# A helical minibinder for a Gemmatimonadota four helix bundle protein

The starting design is an 87-residue minibinder that lays its helices 2 and 3 against a four helix bundle protein from Gemmatimonadota. The target sequence may be one domain of that protein.

Target: MGLRCLPMSSGLRDLRVWQEAVALAADVVRAVRPSIRRETKVVSDAIMTTALSVASHIADGFARPSAAEQRESYLAAKRALLRLESEMAVARQAELFPAGSFGDITARGGQVSRLLTGYLVYLDRQITERDGAGPSPTPSTPPNVTTRDSARVPA

Starting binder: SEEVARLRARQTTVLAEAQRLFAQLEREASPTEAEDLRSFARANIGLWRSRIARGEISDEEGARQILQMMEDLRRSLREALERVRAR

A model of the two together, with the target as the first chain:
């Protein structure tokens, strides 16, 4: 049964950065769950929660109607990804999980980061081009200086 | 309202144009050319088509914002297609 056969939100499932973020979170859960015990629980829960939030921020942003709102959510996803990297570094330094537990997770995290950066650059470009076109100047002016004149202001 | 209806009619036009450009780009680009834009376009076009098919209604501001995103994508797809054709 392929992904195309499932009843799901059209669009989000085609978004490469979301697909990679879901795969990243799944990799993290698989790496962490065999070693969940009392002494690893705080770090295990943090790592899994943060990994899930990367995908969640992407999904939330994808449905937003404006580039600015999407940008905010994708920035949140990028921050969550950096937090995940920091939490995994703590786990490695503290030797909480067997050596190699986070195998290729770093490489997939890099791919998610690259894709997020690409979408942020795209969104920033759209926002900048719209601001360059700008709305018409308003005609109103302060009472003592420009109240009676049409407003014309350089960008 | 009349303004929302006008915006939705324009969305339909711009979305159809974006779909046509996307289809041309998909046929003419090599697998790696504009890869991220093509993924972004496929996802957004899919979302917008699904919302229209479901009869989703936006308020006037939301409809304007969605139209702007459609126009942005159409422009980006046109630019990408021009680059592919120029190589």
């Amino acid at each position: 049964m392929g992904l195309r056969c499932l009843p799901m939100s059209s669009g989000l499932r085609d978004l490469r950065v979301w697909q990679e973020a879901v795969a990243l979170a799944a990799d993290v859960v698989r790496a962490v769950r065999p070693s969940i015990r009392r002494e690893t629980k705080v770090v295990s829960d943090a790592i899994m929660t943060t990994a899930l939030s990367v995908a969640s921020h992407i999904a939330d942003g994808f449905a937003r109607p404006s580039a600015a709102e999407q940008r905010e959510s994708y920035l949140a996803a990028k921050r969550a990804l950096l937090r995940l990297e920091s939490e995994m570094a703590v786990a490695r330094q503290a030797e909480l999980f067997p050596a190699g537990s986070f195998g290729d997770i770093t490489a997939r995290g890099g791919q998610v980061s690259r894709l997020l950066t690409g979408y942020l650059v795209y969104l920033d470009r759209q926002i900048t081009e719209r601001d360059g076109a700008g709305p018409s100047p308003t005609p109103s002016t302060p009472p003592n200086v420009t109240t009676r004149d049409s407003a014309r202001v350089p960008a | 309202s009349e303004e929302v209806a006008r915006l939705r009619a324009r969305q339909t036009t711009v979305l159809a144009e974006a779909q046509r450009l996307f289809a041309q780009l998909e046929r003419e680009a090599s697998p790696t050319e504009a890869e991220d834009l093509r993924s972004f376009a496929r996802a957004n076009i899919g979302l917008w088509r699904s919302r229209i098919a479901r009869g989703e209604i936006s308020d006037e501001e939301g409809a304007r914002q969605i139209l702007q995103m459609m126009e942005d994508l159409r422009r980006s797809l046109r630019e990408a297609l021009e680059r592919v054709r120029a190589r």

Every structure here is a model, and every verdict on binding comes from a computed assessment of the interface, not a measurement.

On binder helix 2, L37 and F40 lean on the target's Y122, and F40 also meets Y119. The binder's A43 nestles against target D14, L15 and F62, and its L47 rests on F62 too. Polar links run from binder E35, S39, S50 and R51 to the target's R16, the backbone of D14 and R16, S10, and the backbone of A63, respectively. Helix 3 covers the target loop at P65 and S66 and continues toward Q126, E129 and R130.

Each mutant is built from the incumbent, the best design at that point, and compared with it. All swaps are in the binder.

## Helix 2 beside the target's D14 and tyrosines

The R42P mutant ranks far lower than the starting design. R42 lies against the target's D14, whereas with proline the binder cannot be placed with confidence. Proline lacks the backbone NH that a helix needs, so a distorted helix 2 is a likely cause, on top of the lost side chain.

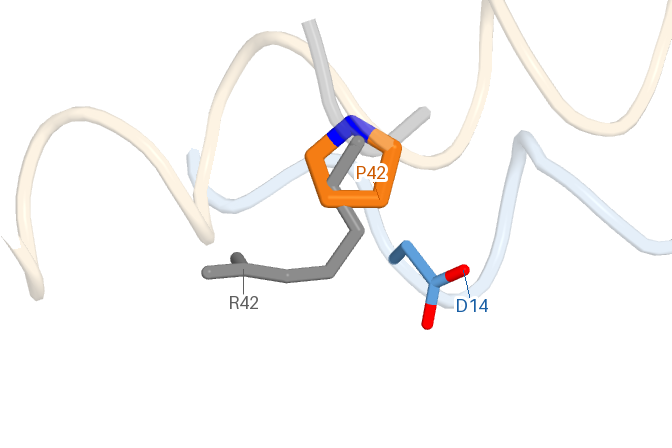
R42P near target D14, with the mutant laid onto the earlier pose, the old side chain gray, the new one orange and target residues blue. Throughout, dashed lines are the polar contacts of just the one model drawn; the discussion ignores those that don't recur across predictions.

G46R is computed to be favorable. The glycine only grazes the target's S10 and G11, while arginine lies along both and forms a salt bridge with D14. The added contact may help, but so may simply replacing glycine, which tends to destabilize helices. This mutant becomes the incumbent.

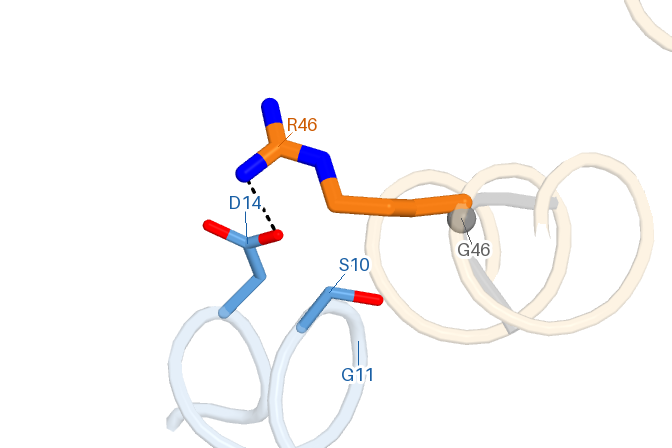
G46R with the target's S10, G11 and D14.

With A43V, the modelled interface deteriorates sharply. The alanine's methyl group fits among the target's D14, L15 and F62, and valine yields no reliable binding position. The space probably cannot take a branched side chain without forcing helix 2 away.

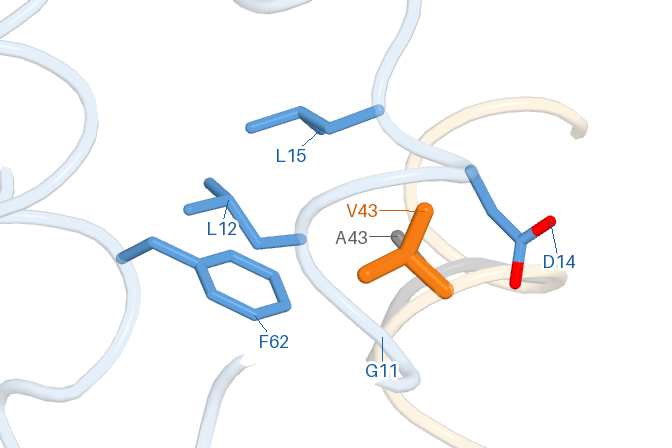
A43V laid onto the earlier pose, among target G11, L12, D14, L15 and F62.

F40I ranks higher and is carried forward. Isoleucine touches the same target residues as phenylalanine, Y119 and Y122, so an aromatic ring is not required. Elsewhere, binder N44 gains a hydrogen bond to Y119, binder R46 loses its contact with S10, and binder E79 comes near the like-charged target E129. The smaller hydrophobic group may let the helix settle more comfortably against the tyrosines.

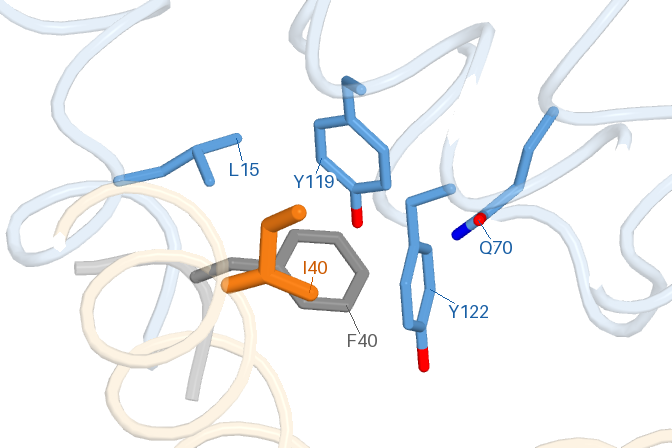
F40I with the target's L15, Q70, Y119 and Y122.

## Both helices and the rim near R125 and E129

For R46A, L47K, M69Q and D72E together, the predicted effect is positive, and all four pass into the incumbent. A46 gives up the salt bridge to the target's D14 and only brushes that region. K47 keeps leucine's contact with target F62 and adds a hydrogen bond to its backbone, a job suited to lysine's long carbon stem and polar tip. Q69 trades methionine's contact with target P65, S66 and Q70 for a hydrogen bond to the P65 backbone. E72 retains target Q126 and reaches Y122, though it sits near the negative E129.

Hydrogen bonds from binder S50, R54 and R75 to the target's S10, P7 backbone and Q126, respectively, disappear. The new backbone bonds may outweigh these losses, but no single swap can be credited. The salt bridge from position 46 is evidently dispensable in this combination.

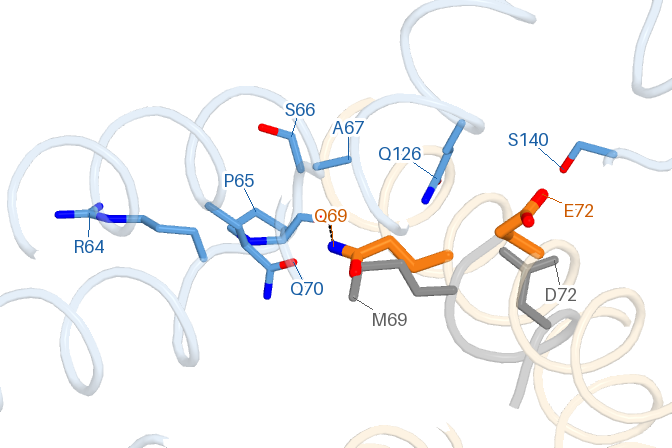
M69Q and D72E with the target's R64, P65, S66, A67, Q70 and Q126.

The mutant combining R42N, S50G, E79A and A80E ranks much worse. N42 loses arginine's contact with the target's D14, and G50 loses a faint one with S10. A79 just reaches target E129, and E80 makes a new salt bridge with R125. The binder shifts, bringing its S76 against target Y122 but taking its L37 off that ring and its Q65 off target P65 and S66. The new charge pair does not compensate for the rest, which may include a helix 2 weakened by asparagine and glycine.

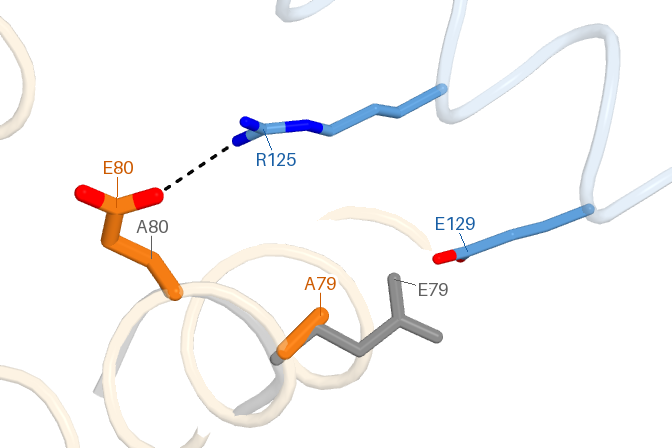
E79A and A80E near target R125 and E129, with the old binder laid onto the new pose.

R75L leaves the ranking about where it is and is not kept. The arginine's salt bridge with the target's E129 gives way to a glancing contact between leucine and R125. That bridge seems to contribute little, as is common for charge pairs exposed to water.

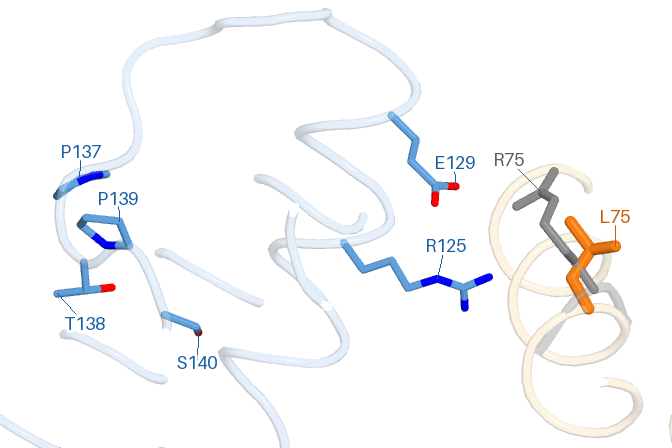
R75L with the target's R125, E129 and P137 to S140.

E71Q is computed to be roughly neutral, so the incumbent stands. Neither side chain has a lasting contact with the target, which fits the indifference to losing this charge.

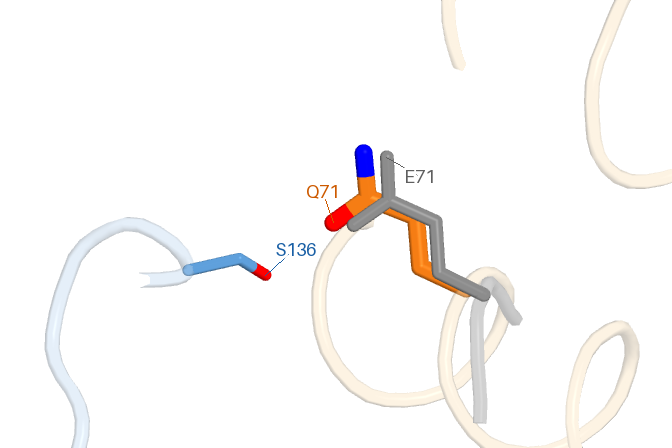
E71Q with the target's S136.

Taken together, I40D, A43D, A46Y and R75P are computed to be strongly unfavorable. No dependable complex emerges, so the new contacts are unknown. Aspartates replace the hydrophobic groups facing the target's Y119, Y122, L15 and F62, and the one at 43 would neighbor the target's own D14. Tyrosine adds bulk near target G11, and proline interrupts helix 3 while removing the bridge to E129. Several of these could do the damage alone.

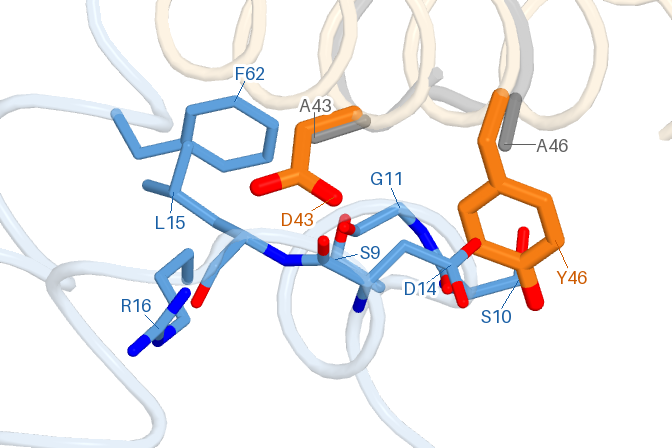
A43D and A46Y laid onto the earlier pose, near target S9, S10, G11, D14, L15, R16 and F62.

## Around the target's F62, Y119 and Y122

N44F ranks far lower. Asparagine rests against the target's F62 and hydrogen-bonds to Y119, while phenylalanine touches F62, Q70 and Y119 but cannot make that bond. The binder moves, and although its S39 and Q69 gain hydrogen bonds to the target's D14 backbone and Q70, its Q65 and I66 come off target P65. The ring is probably too large for this spot.

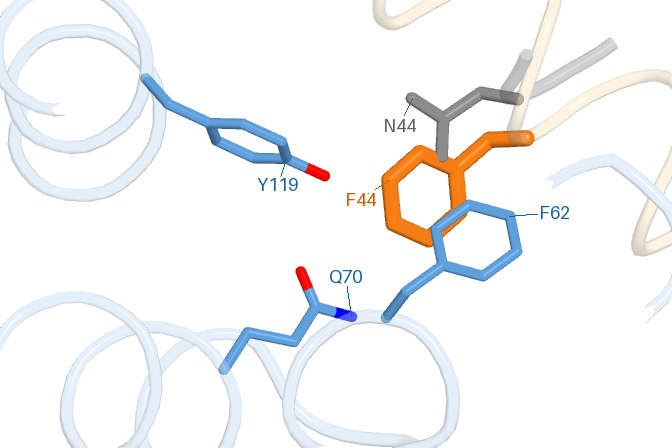
N44F with the target's F62, Q70 and Y119.

The predicted effect of L73F is strongly negative. Leucine only skims the target's Y122, whereas phenylalanine presses against it, and the binder changes position. A fuller local contact may come at the price of a poorer fit overall, though the contacts alone do not show where the cost falls.

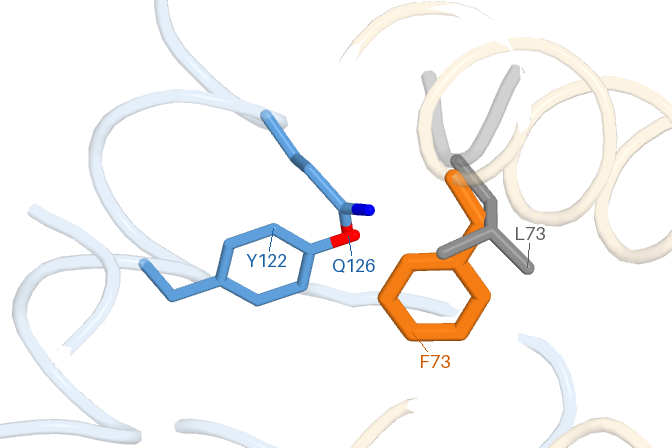
L73F with the target's Y122 and Q126.

When N44P, K47H, I66S and E79D are combined, the modelled interface deteriorates severely, and no trustworthy placement remains. In the incumbent, N44 and K47 hold the target's F62, N44 also bonds to Y119, I66 rests on target P65, and E79 has no persistent partner. Proline within helix 2 is an obvious suspect, but the shorter histidine and the loss of isoleucine's hydrophobic surface could also matter.

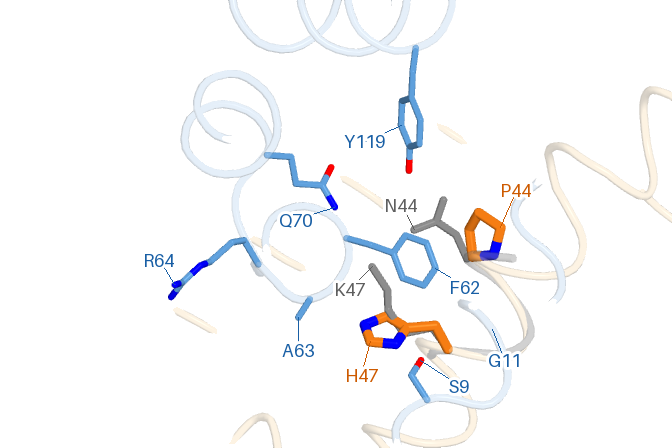
K47H and N44P laid onto the earlier pose, near target F62, A63, R64, Q70 and Y119.

E72G ranks about level and is not adopted. Glutamate lies against the target's Y122 and Q126, which glycine scarcely reaches. The binder shifts, and its L73 moves onto Y122. That contact, along with relief from the like charge of target E129, may offset the loss, or the glutamate may simply contribute little.

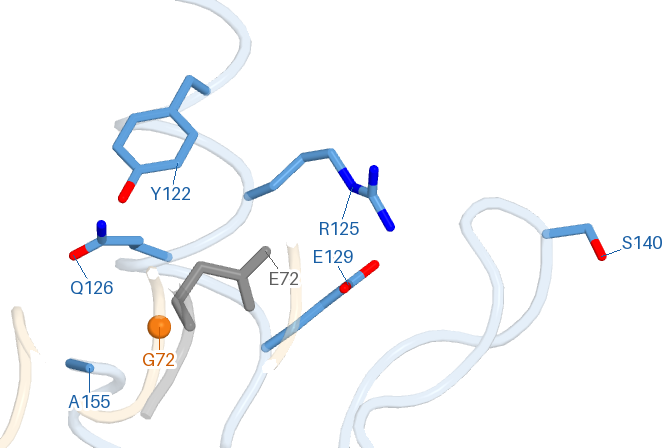
E72G with the target's Y122, R125, Q126 and E129.

The mutant carrying D36E, I40L, K47R and R51T ranks far worse. L40 still meets the target's Y119 and Y122, and R47 preserves both the contact and the backbone bond with F62. However, E36 exchanges aspartate's salt bridge with target R114 for a contact with L115, and T51 loses arginine's hydrogen bond to the target's A63 backbone. Those lost polar links are the most visible explanation, although a subtler misfit at 40 or 47 cannot be excluded.

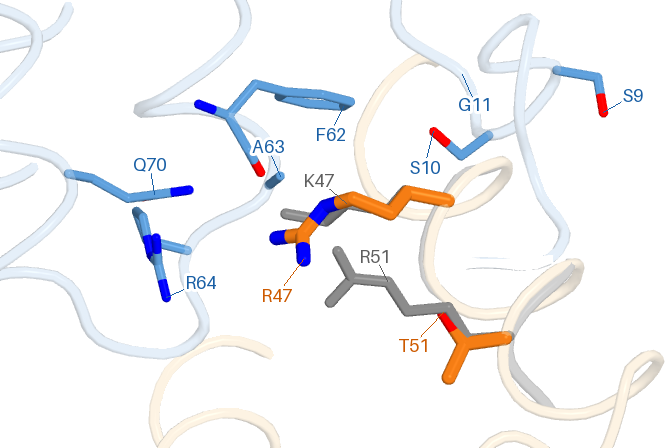
K47R and R51T with the target's S10, G11, F62, A63, R64 and Q70.

## The binder's loop and its contact helices

T32E has essentially no predicted effect and is not retained. Neither threonine nor glutamate at this loop position engages the target consistently, so the added charge has no regular partner.

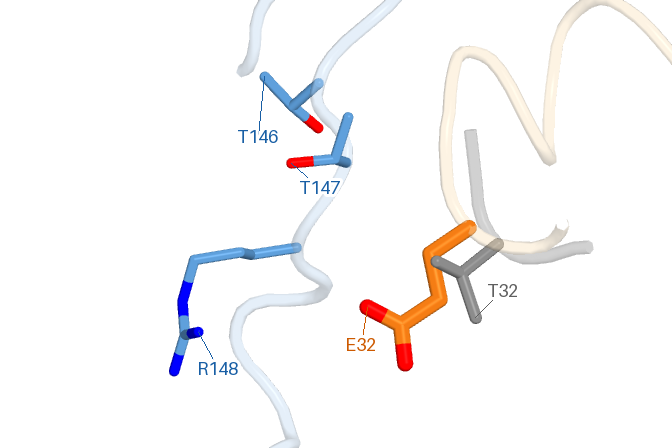
T32E with the target's T146, T147 and R148.

With R75Q, the ranking hardly moves and the incumbent stays. Glutamine drops the salt bridge to the target's E129 and finds no stable replacement, while the binder shifts and its E72 meets target R125. As with leucine here, the bridge appears optional.

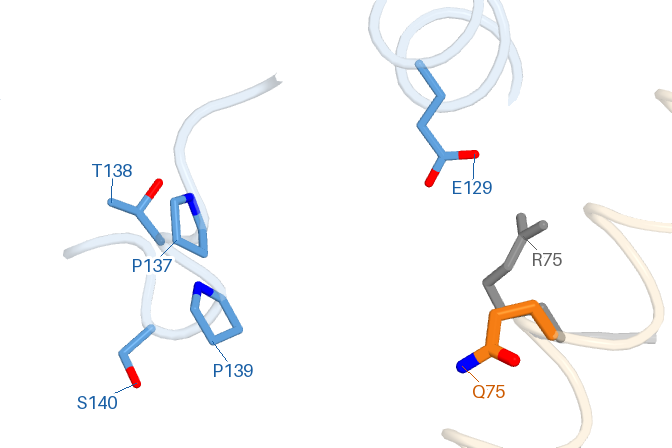
R75Q with the target's E129 and P137 to S140.

S30P is also computed to be about neutral and is left out. Neither residue holds on to the target. Unlike the prolines placed within helices, this one sits in a loop, where its restricted backbone is probably easier to accommodate.

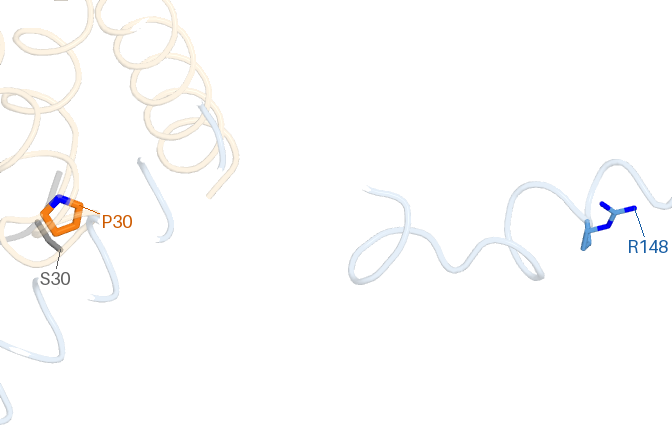
S30P with the target's R148.

N44H ranks lower. Histidine keeps asparagine's contact with the target's F62 and its hydrogen bond to Y119, while binder Q69 gains a bond to target Q70 and binder L73 meets Y122. These contacts do not explain the decline. Together with the larger drop for phenylalanine, it suggests that a ring fits here less well than a compact amide.

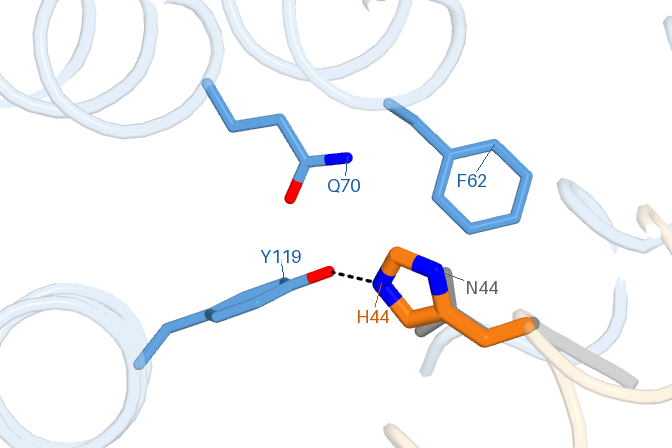
N44H with the target's F62, Q70 and Y119.

## What this target wants

The best design is the incumbent produced by R46A, L47K, M69Q and D72E. It differs from the start by F40I, G46A, L47K, M69Q and D72E, ranks far higher, and has a confidently predicted interface.

Final binder: SEEVARLRARQTTVLAEAQRLFAQLEREASPTEAEDLRSIARANIAKWRSRIARGEISDEEGARQILQQMEELRRSLREALERVRAR

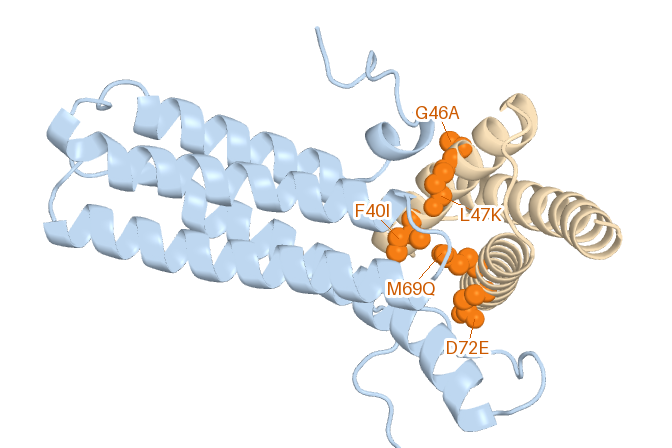
The whole final complex, with the target pale blue, the binder pale orange and the side chains that differ from the start as orange spheres.

The predictions favor an unbroken helix 2 with closely fitting side chains at its center. That means isoleucine over phenylalanine at binder position 40 against the target's Y119 and Y122, alanine at 43 against D14, L15 and F62, and asparagine at 44, bonded to Y119. At 46, arginine ranks above glycine, and alanine serves in the best design.

Around this center, the favored arrangement has binder S39, K47, R51 and Q69 hydrogen-bonded to the target backbone at R16, F62, A63 and P65, respectively. Binder D36 pairs with target R114, L37 rests on Y122, R42 lies against D14, and Q65 and I66 cover P65. Most of these are tested only in groups or not at all, so their individual worth is uncertain.

Binder positions 30, 32, 71, 72 and 75 tolerate the tested single swaps with no clear predicted gain, except that 75 is untested with proline alone. The predictions argue against proline in the contact helices, extra bulk at 43, and rings at 44 or 73. In these models, a snug fit against the target's F62, Y119 and Y122 appears to matter more than salt bridges at the rim near R125 and E129.